The target is a bacterial YCII-related domain-containing protein.

Target sequence: MKYFVVQMTCNEGRAQDVMIYAGEHIKWMLENIPKKMFIAAGPFINEKGEYDDGLCIVRAESREALEEILKTDPFYIRGIRNFTVREWDYHVDEGGYRIDFPPHLAEAWGVTPTPTKERIA

Starting minibinder: DEEDEETAELQREFWERMFALIDEAFEYLLDNDFGEETRDYIDEIVDKLNKASDEYLKEIDKQ

Predicted starting complex, target first:
């Protein structure tokens, strides 16, 4: 399993269509992507405090598998938003580190590796 | 400008409602398996999102 950063950007002139078709997009996100696929999701916030574009952190078997799912997004199908995908070697979150955290990085950073399943609540 | 500020406030209010509903759906999914009852609940949330969108569009048309 791999982790990816997906950035979704509204195409020029399509901001109102984001408002109109938001329900279709959210339904797609909640139904058509397994609940364990989305680790985090939300919009960007611009300097005026306004919501803009979107960001998702996702789990998938491969970039190709992820992109096939992303292409079924109503925003993508309707030409409202596009996406970019970057693989992300995810190691640390507020609950600790992943089970496969490289030991040499843990030593260099002065942390004790604790597998995700063994994190203290 | 005043019209730009009013439109921005309406958009902000819309997104706040939208994300409140989305947060509810995600909190539900943290505790429940993805199944038939979850799909029915998600459909209910999506209906509320569509109503919020319709209300926003109606308010924008008044300008």
């Amino acid at each position: 399993m791999k982790y990816f950063v997906v950035q979704m950007t509204c195409n020029e002139g399509r901001a109102q269509d984001v408002m109109i078709y938001a329900g279709e997009h959210i339904k797609w996100m909640l139904e058509n992507i397994p609940k364990k696929m989305f680790i985090a999701a939300g919009p960007f916030i611009n300097e005026k405090g306004e919501y803009d574009d979107g960001l998702c952190i996702v789990r998938a078997e491969s970039r190709e598998a992820l992109e096939e799912i992303l292409k079924t997004d109503p925003f993508y199908i309707r030409g409202i938003r596009n996406f970019t995908v970057r693989e992300w070697d995810y190691h640390v979150d507020e609950g600790g580190y992943r089970i496969d955290f490289p030991p040499h990085l843990a030593e260099a950073w002065g942390v004790t590796p604790t597998p995700t399943k063994e994190r203290i609540a | 400008d005043e019209e730009d500020e009013e439109t921005a406030e309406l958009q902000r209010e819309f997104w706040e409602r939208m994300f409140a509903l989305i947060d509810e759906a995600f909190e539900y999914l943290l505790d429940n398996d993805f199944g038939e009852e979850t799909r029915d609940y998600i459909d209910e949330i999506v209906d509320k999102l569509n109503k919020a969108s319709d209300e926003y569009l109606k308010e924008i048309d008044k300008q």

Every structure and outcome here is a computer prediction of the interface, and none has been measured in a laboratory.

The first step makes two replacements in the binder, F to L at position 26 and D to L at position 33, and gives a poorer predicted binder. The ring of binder F26, in helix 1, rests against target L30, while loop residue D33 only grazes target K35. The variant has no reliable placement on the target. Losing aromatic packing may contribute, but the two replacements cannot be judged separately.

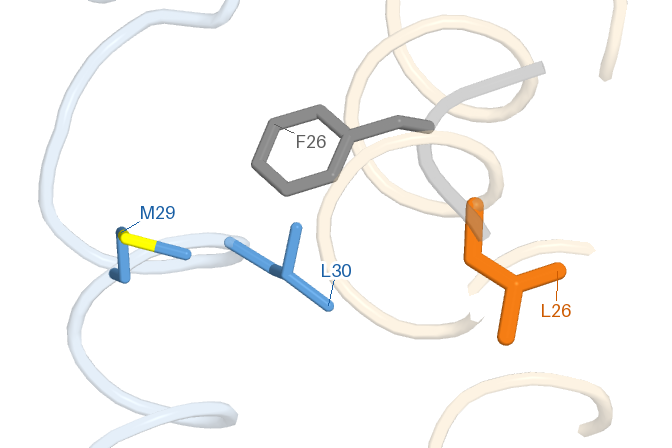
F to L at position 26 near target M29 and L30, with the variant laid onto the earlier design's pose; in the close-ups the old side chain is gray, the new one orange and the target blue. Each close-up shows one of several predicted models, with close polar atoms joined by dashes; only those that persist from model to model count as bonds in the text.

Again from the starting design, F to E at position 14 and L to W at position 30 come out behind in the prediction. Binder F14 lies against target M19, and binder L30 just brushes target K35. The new binding mode is uncertain. A charged glutamate is plausibly a poor partner for methionine, although the bulky tryptophan could also be responsible.

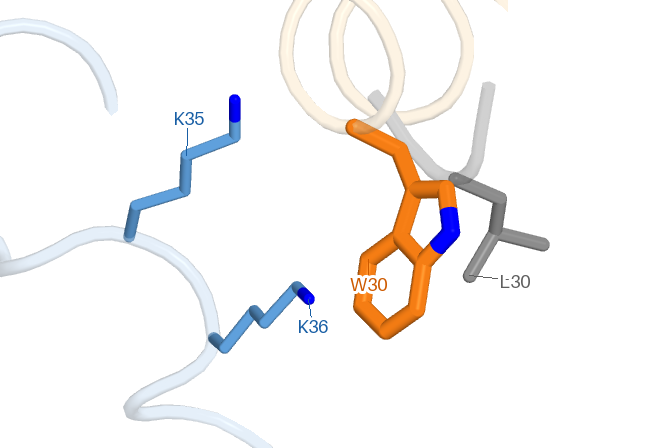
L to W at position 30, with target K35 and K36.

With L to Q at position 29, L to Q at position 30 and S to V at position 53, the prediction is essentially unchanged. Binder Q29 keeps the backbone hydrogen bond to target K35, and now lies against target L30 and hydrogen-bonds to its backbone. Binder Q30 stays peripheral. In helix 2, V53 gives up serine's hydrogen bond to the backbone of target M19 for nonpolar contact with M19 and I20. Gains and losses may cancel, and the starting design is kept.

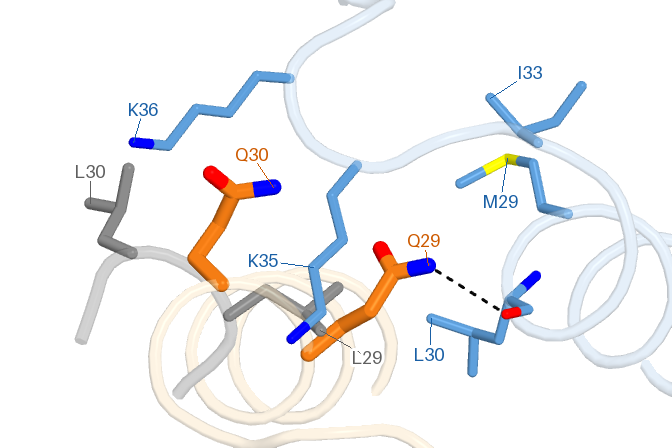
L to Q at positions 29 and 30, with target M29, L30, I33, K35 and K36.

The next step, L to I at position 49 and L to F at position 57, yields a far better predicted binder. Both sit in helix 2. Where leucine 49 touched target I26, isoleucine also reaches A22 and G23, whose small size lets a neighboring helix come close. Phenylalanine 57 keeps leucine's contacts with target Q16 and I20 and adds M19, whose flexible, sulfur-containing side chain suits an aromatic ring. Fuller nonpolar packing probably explains the gain, and both replacements are carried forward in the best design so far.

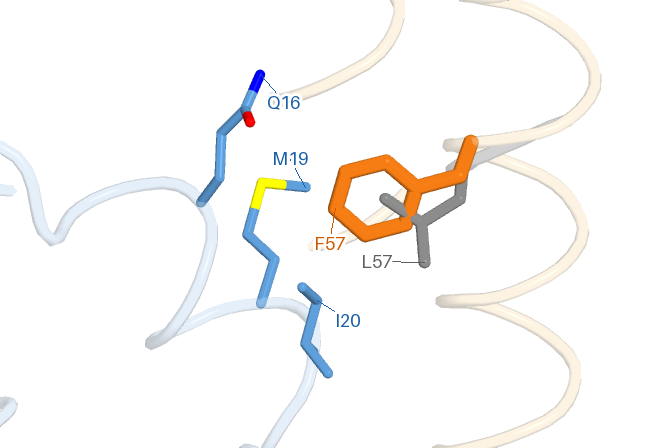
L to F at position 57, with target Q16, M19 and I20.

Replacing F to Y at position 14, F to I at position 26 and I to R at position 49 puts the design far behind in the prediction. In the best design so far, binder F14 touches target M19, binder F26 now meets target I33, and binder I49 fits against target A22, G23 and I26. The variant cannot be placed with confidence. A long, charged arginine in that close nonpolar site is a likely cause, though not an isolated one.

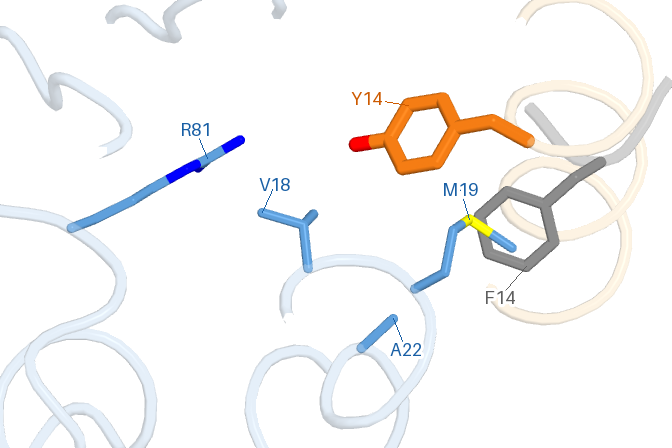
F to Y at position 14, with target V18, M19, A22 and R81.

A much poorer predicted binder results from F to I at position 34, I to K at position 42 and F to I at position 57. In the binder's loop, I34 keeps target P34 but loses E31. Binder K42 still touches target L30, now bringing a charge near that nonpolar residue, and I57 no longer reaches target M19. Binder D43 also loses its salt bridge to target K27, and binder A25 parts from target L30, so the damage appears widely spread.

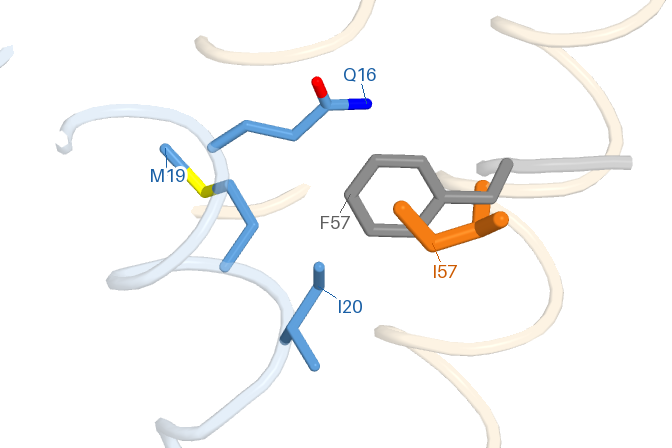
F to I at position 57, with target Q16, M19 and I20.

F to W at position 34 and F to W at position 57 together come out behind in the prediction. Binder W34 lies against target L30 and E31, where phenylalanine met E31 and P34. Binder W57 holds target Q16 and I20 but misses M19. A larger ring does not necessarily cover more of the target, so shape may matter here as much as size.

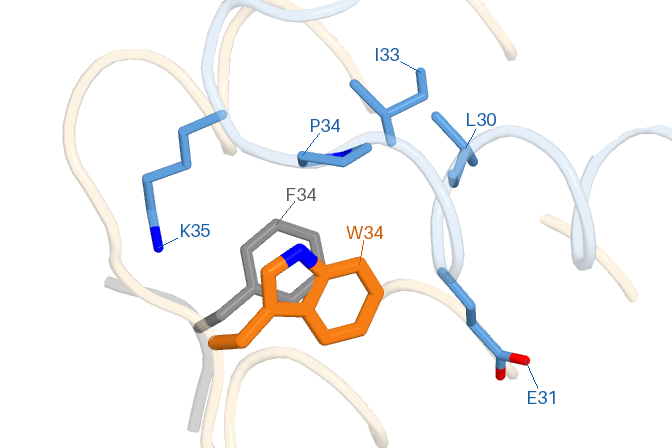
F to W at position 34, with target L30, E31, I33, P34 and K35.

The step with F to A at position 19 and F to L at position 57 is a far poorer predicted binder. Binder F19 rests on target P43 and Y51, both good partners for an aromatic ring, whereas alanine makes no lasting contact. Binder L57 retains only target I20, letting go of Q16 and M19. Packing is lost from both helices at once, which probably accounts for the large drop.

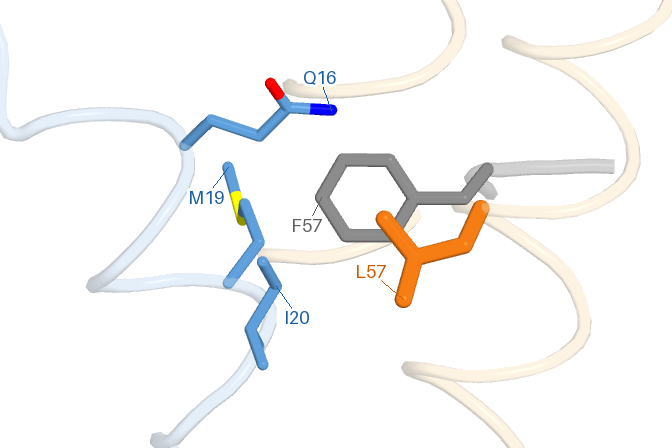
F to L at position 57, with target Q16, M19 and I20.

Next come A to V at position 25, F to H at position 34 and Y to W at position 56, and the variant falls far behind in the prediction. Originally, binder A25 touches target L30, binder F34 meets target E31 and P34, and binder Y56 lies against target M19. Larger side chains at 25 and 56 might crowd these contacts, but no dependable arrangement emerges to confirm it.

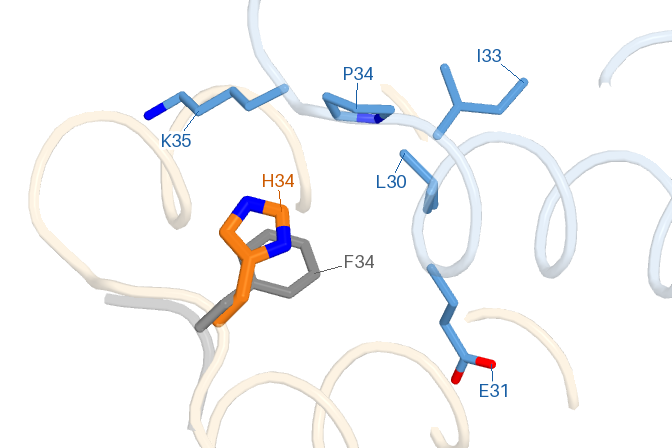
F to H at position 34, with target L30, E31, I33, P34 and K35.

A to Y at position 8, F to W at position 14 and I to Y at position 49 also make a much poorer predicted binder. Binder A8 hardly reaches target E50, while binder F14 and I49 sit against the target helix that runs through M19, A22, G23 and I26. All the replacements add bulk, and the complex becomes uncertain. Tyrosine may be too large for the space facing target A22 and G23.

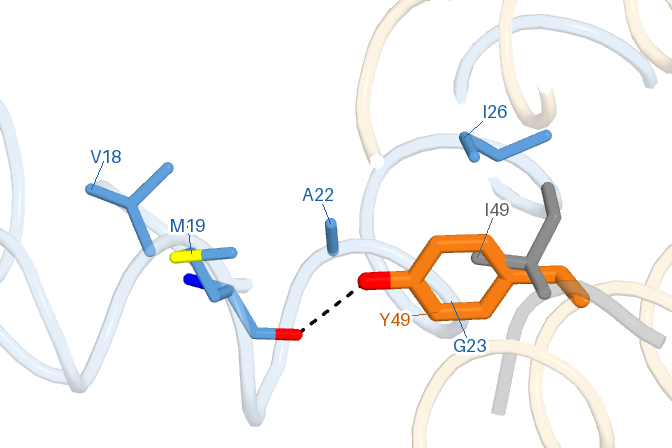
I to Y at position 49, with target V18, M19, A22, G23 and I26.

With S to M at position 53 and F to V at position 57, the design comes out far behind in the prediction. Methionine cannot supply serine's hydroxyl for the hydrogen bond to the backbone of target M19, and valine is much shorter than the ring spanning target Q16, M19 and I20. No convincing pose is found. Since an earlier variant gave up that hydrogen bond without net cost, the missing ring or methionine's length seems the likelier problem.

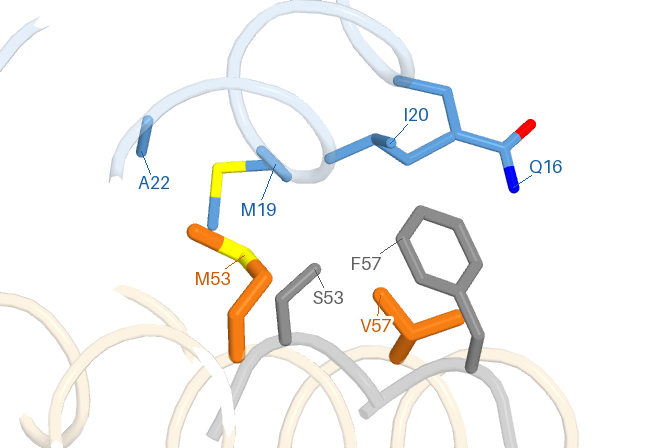
S to M at position 53 and F to V at position 57, with target Q16, M19, I20 and A22.

E to K at position 3 and F to V at position 26 leave the prediction about level. Neither residue at binder position 3 makes a persistent target contact. Valine 26 only skims target L30 and I33, where phenylalanine rested on I33. The ring at 26 therefore seems dispensable in this setting, but the replacements are not kept.

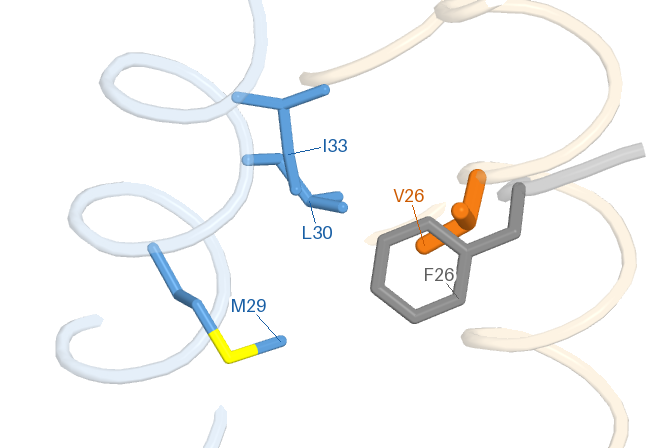
F to V at position 26, with target M29, L30 and I33.

The pair V to Q at position 46 and N to D at position 50 gives a far poorer predicted binder. In helix 2, V46 lies against target G23 and K27, and N50 lightly touches target I20 and G23. The variant has no trustworthy placement. Aspartate may put a negative charge unfavorably close to target E24, though this step cannot separate it from the glutamine.

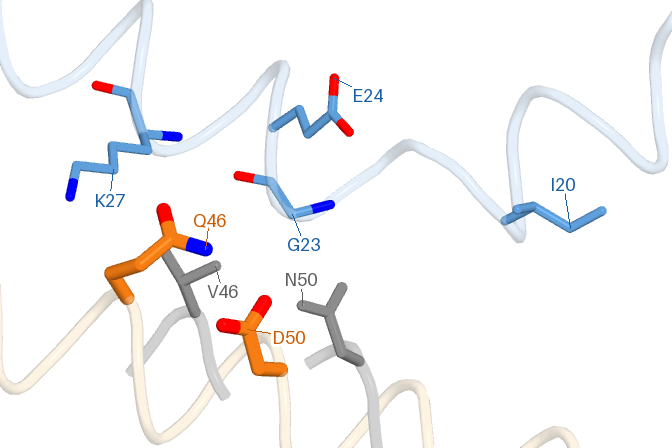
V to Q at position 46 and N to D at position 50, with target I20, G23, E24 and K27.

F to Y at position 14 and F to M at position 26 come out behind in the prediction. Binder Y14 stays against target M19 and adds a hydrogen bond to its backbone, but binder M26 leaves target I33 and only grazes M29 and L30. Elsewhere, binder Q11, F34 and I49 lose target M19, P34 and G23 respectively, and binder D43 approaches the like-charged target E31. The new hydrogen bond apparently does not make up for these shifts.

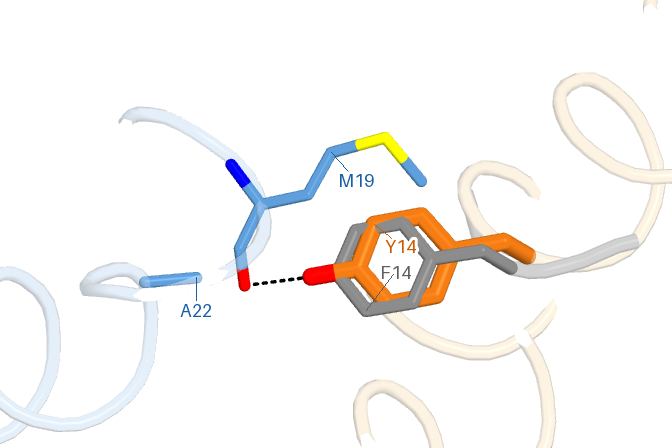
F to Y at position 14, with target M19 and A22.

Q to K at position 11 and I to F at position 22 produce a better predicted binder. Like glutamine, binder K11 lies against target M19. Where isoleucine 22 touched only target I26, phenylalanine extends to L30 and I33. This wider coverage of nonpolar surface is the likelier source of the gain, which comes even though binder E3 now sits near the like-charged target E50. Both replacements join the best design so far.

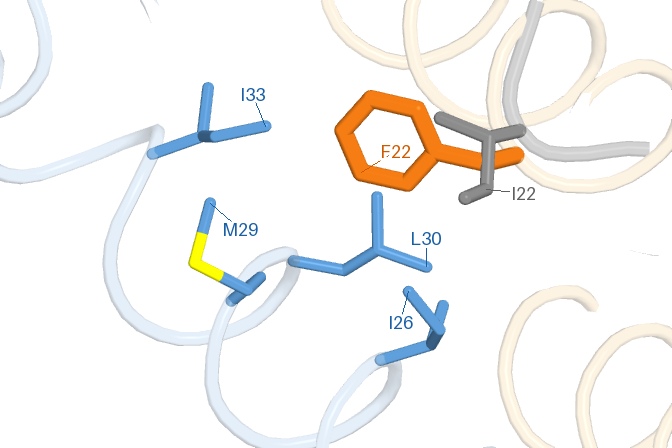
I to F at position 22, with target I26, M29, L30 and I33.

After E to K at position 37 and V to Q at position 46, the prediction is much the same. Binder position 37 stays clear of the target, and Q46 preserves valine's contacts with target G23 and K27. Binder I42 gains target K27 while binder F22 loses target I33. Neither replacement is adopted here, but glutamine seems tolerated, which points toward aspartate 50, alone or in combination, as the earlier difficulty.

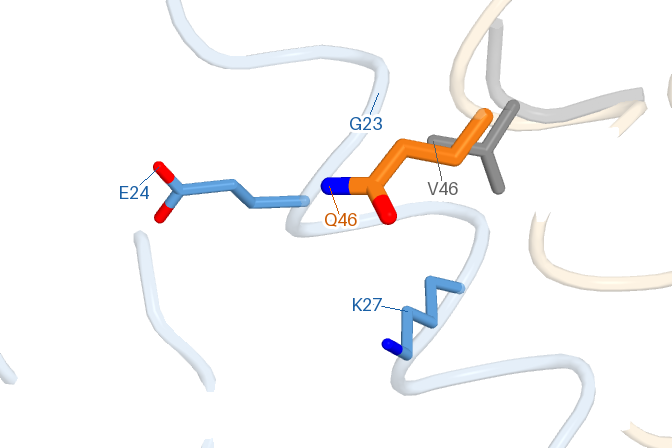
V to Q at position 46, with target G23, E24 and K27.

The step with L to I at position 29, F to E at position 34 and V to Q at position 46 comes out ahead in the prediction. Leucine 29 touched target L30 and I33, and isoleucine adds P34. Binder E34 keeps target P34 but leaves E31, perhaps because the two charges repel. Binder Q46 again meets target G23 and K27, while binder I42 and I45 gain target K27 and L30 respectively. Closer packing around this end of the target helix may explain the gain, and all three replacements are carried forward.

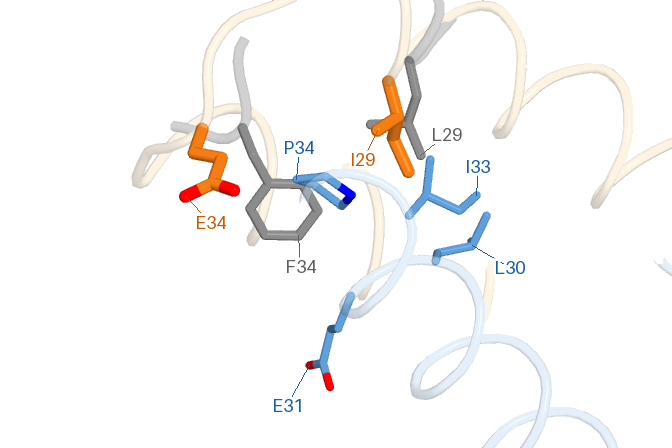
L to I at position 29 and F to E at position 34, with target L30, E31, I33 and P34.

F to L at position 22, F to I at position 26 and I to K at position 42 give a much poorer predicted binder. Binder F22, now spanning target I26, M29 and L30, loses M29 on becoming leucine. Isoleucine 26 still touches target I33. Binder I42 lay against target K27, L30 and E31, but lysine makes no stable contact, possibly because it is repelled by K27 and suits L30 poorly.

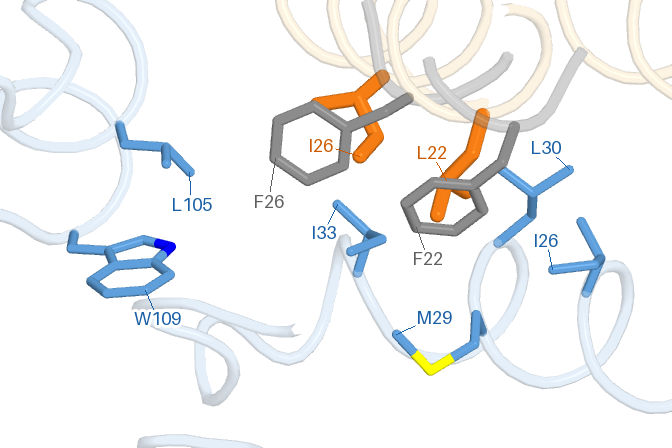
F to L at position 22 and F to I at position 26, with target I26, M29, L30, I33, L105 and W109.

The best design overall carries K11, F22, I29, E34, Q46, I49 and F57. It is a far better predicted binder than the start, and its interface is modelled with confidence.

Final sequence: DEEDEETAELKREFWERMFALFDEAFEYILDNDEGEETRDYIDEIQDKINKASDEYFKEIDKQ

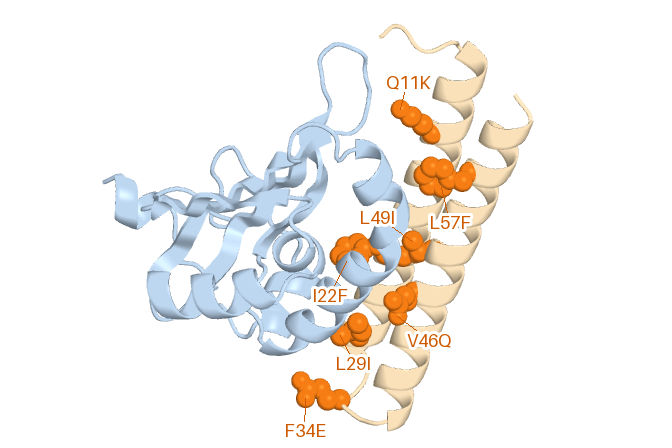
The final complex, with the target pale blue, the binder pale orange and the side chains that differ from the start as orange spheres.

The predictions favor broad nonpolar coverage of the target's helical surface from Q16 to P34, with the caution that replacements always came in groups. Around target M19, they favor aromatic binder residues: F14, W15, Y56 and especially F57, the only residue tried at that position seen to span target Q16, M19 and I20. Binder F19 extends the interface to target P43 and Y51. The close approach to target A22, G23 and I26 suits a compact, branched side chain such as binder I49. Further along, target I26, M29, L30, I33 and P34 are well covered by a ring at binder position 22 and isoleucines at 29, 42 and 45.

Polar residues fit at the margins, where binder S53 hydrogen-bonds to the backbone of target M19, binder D43 pairs with target K27, and binder K11, E34 and Q46 are accommodated. The predictions argue against shrinking the binder's rings at 19, 22 or 57, putting arginine or tyrosine at 49, lysine at 42 or aspartate at 50, and adding tryptophan merely for its size.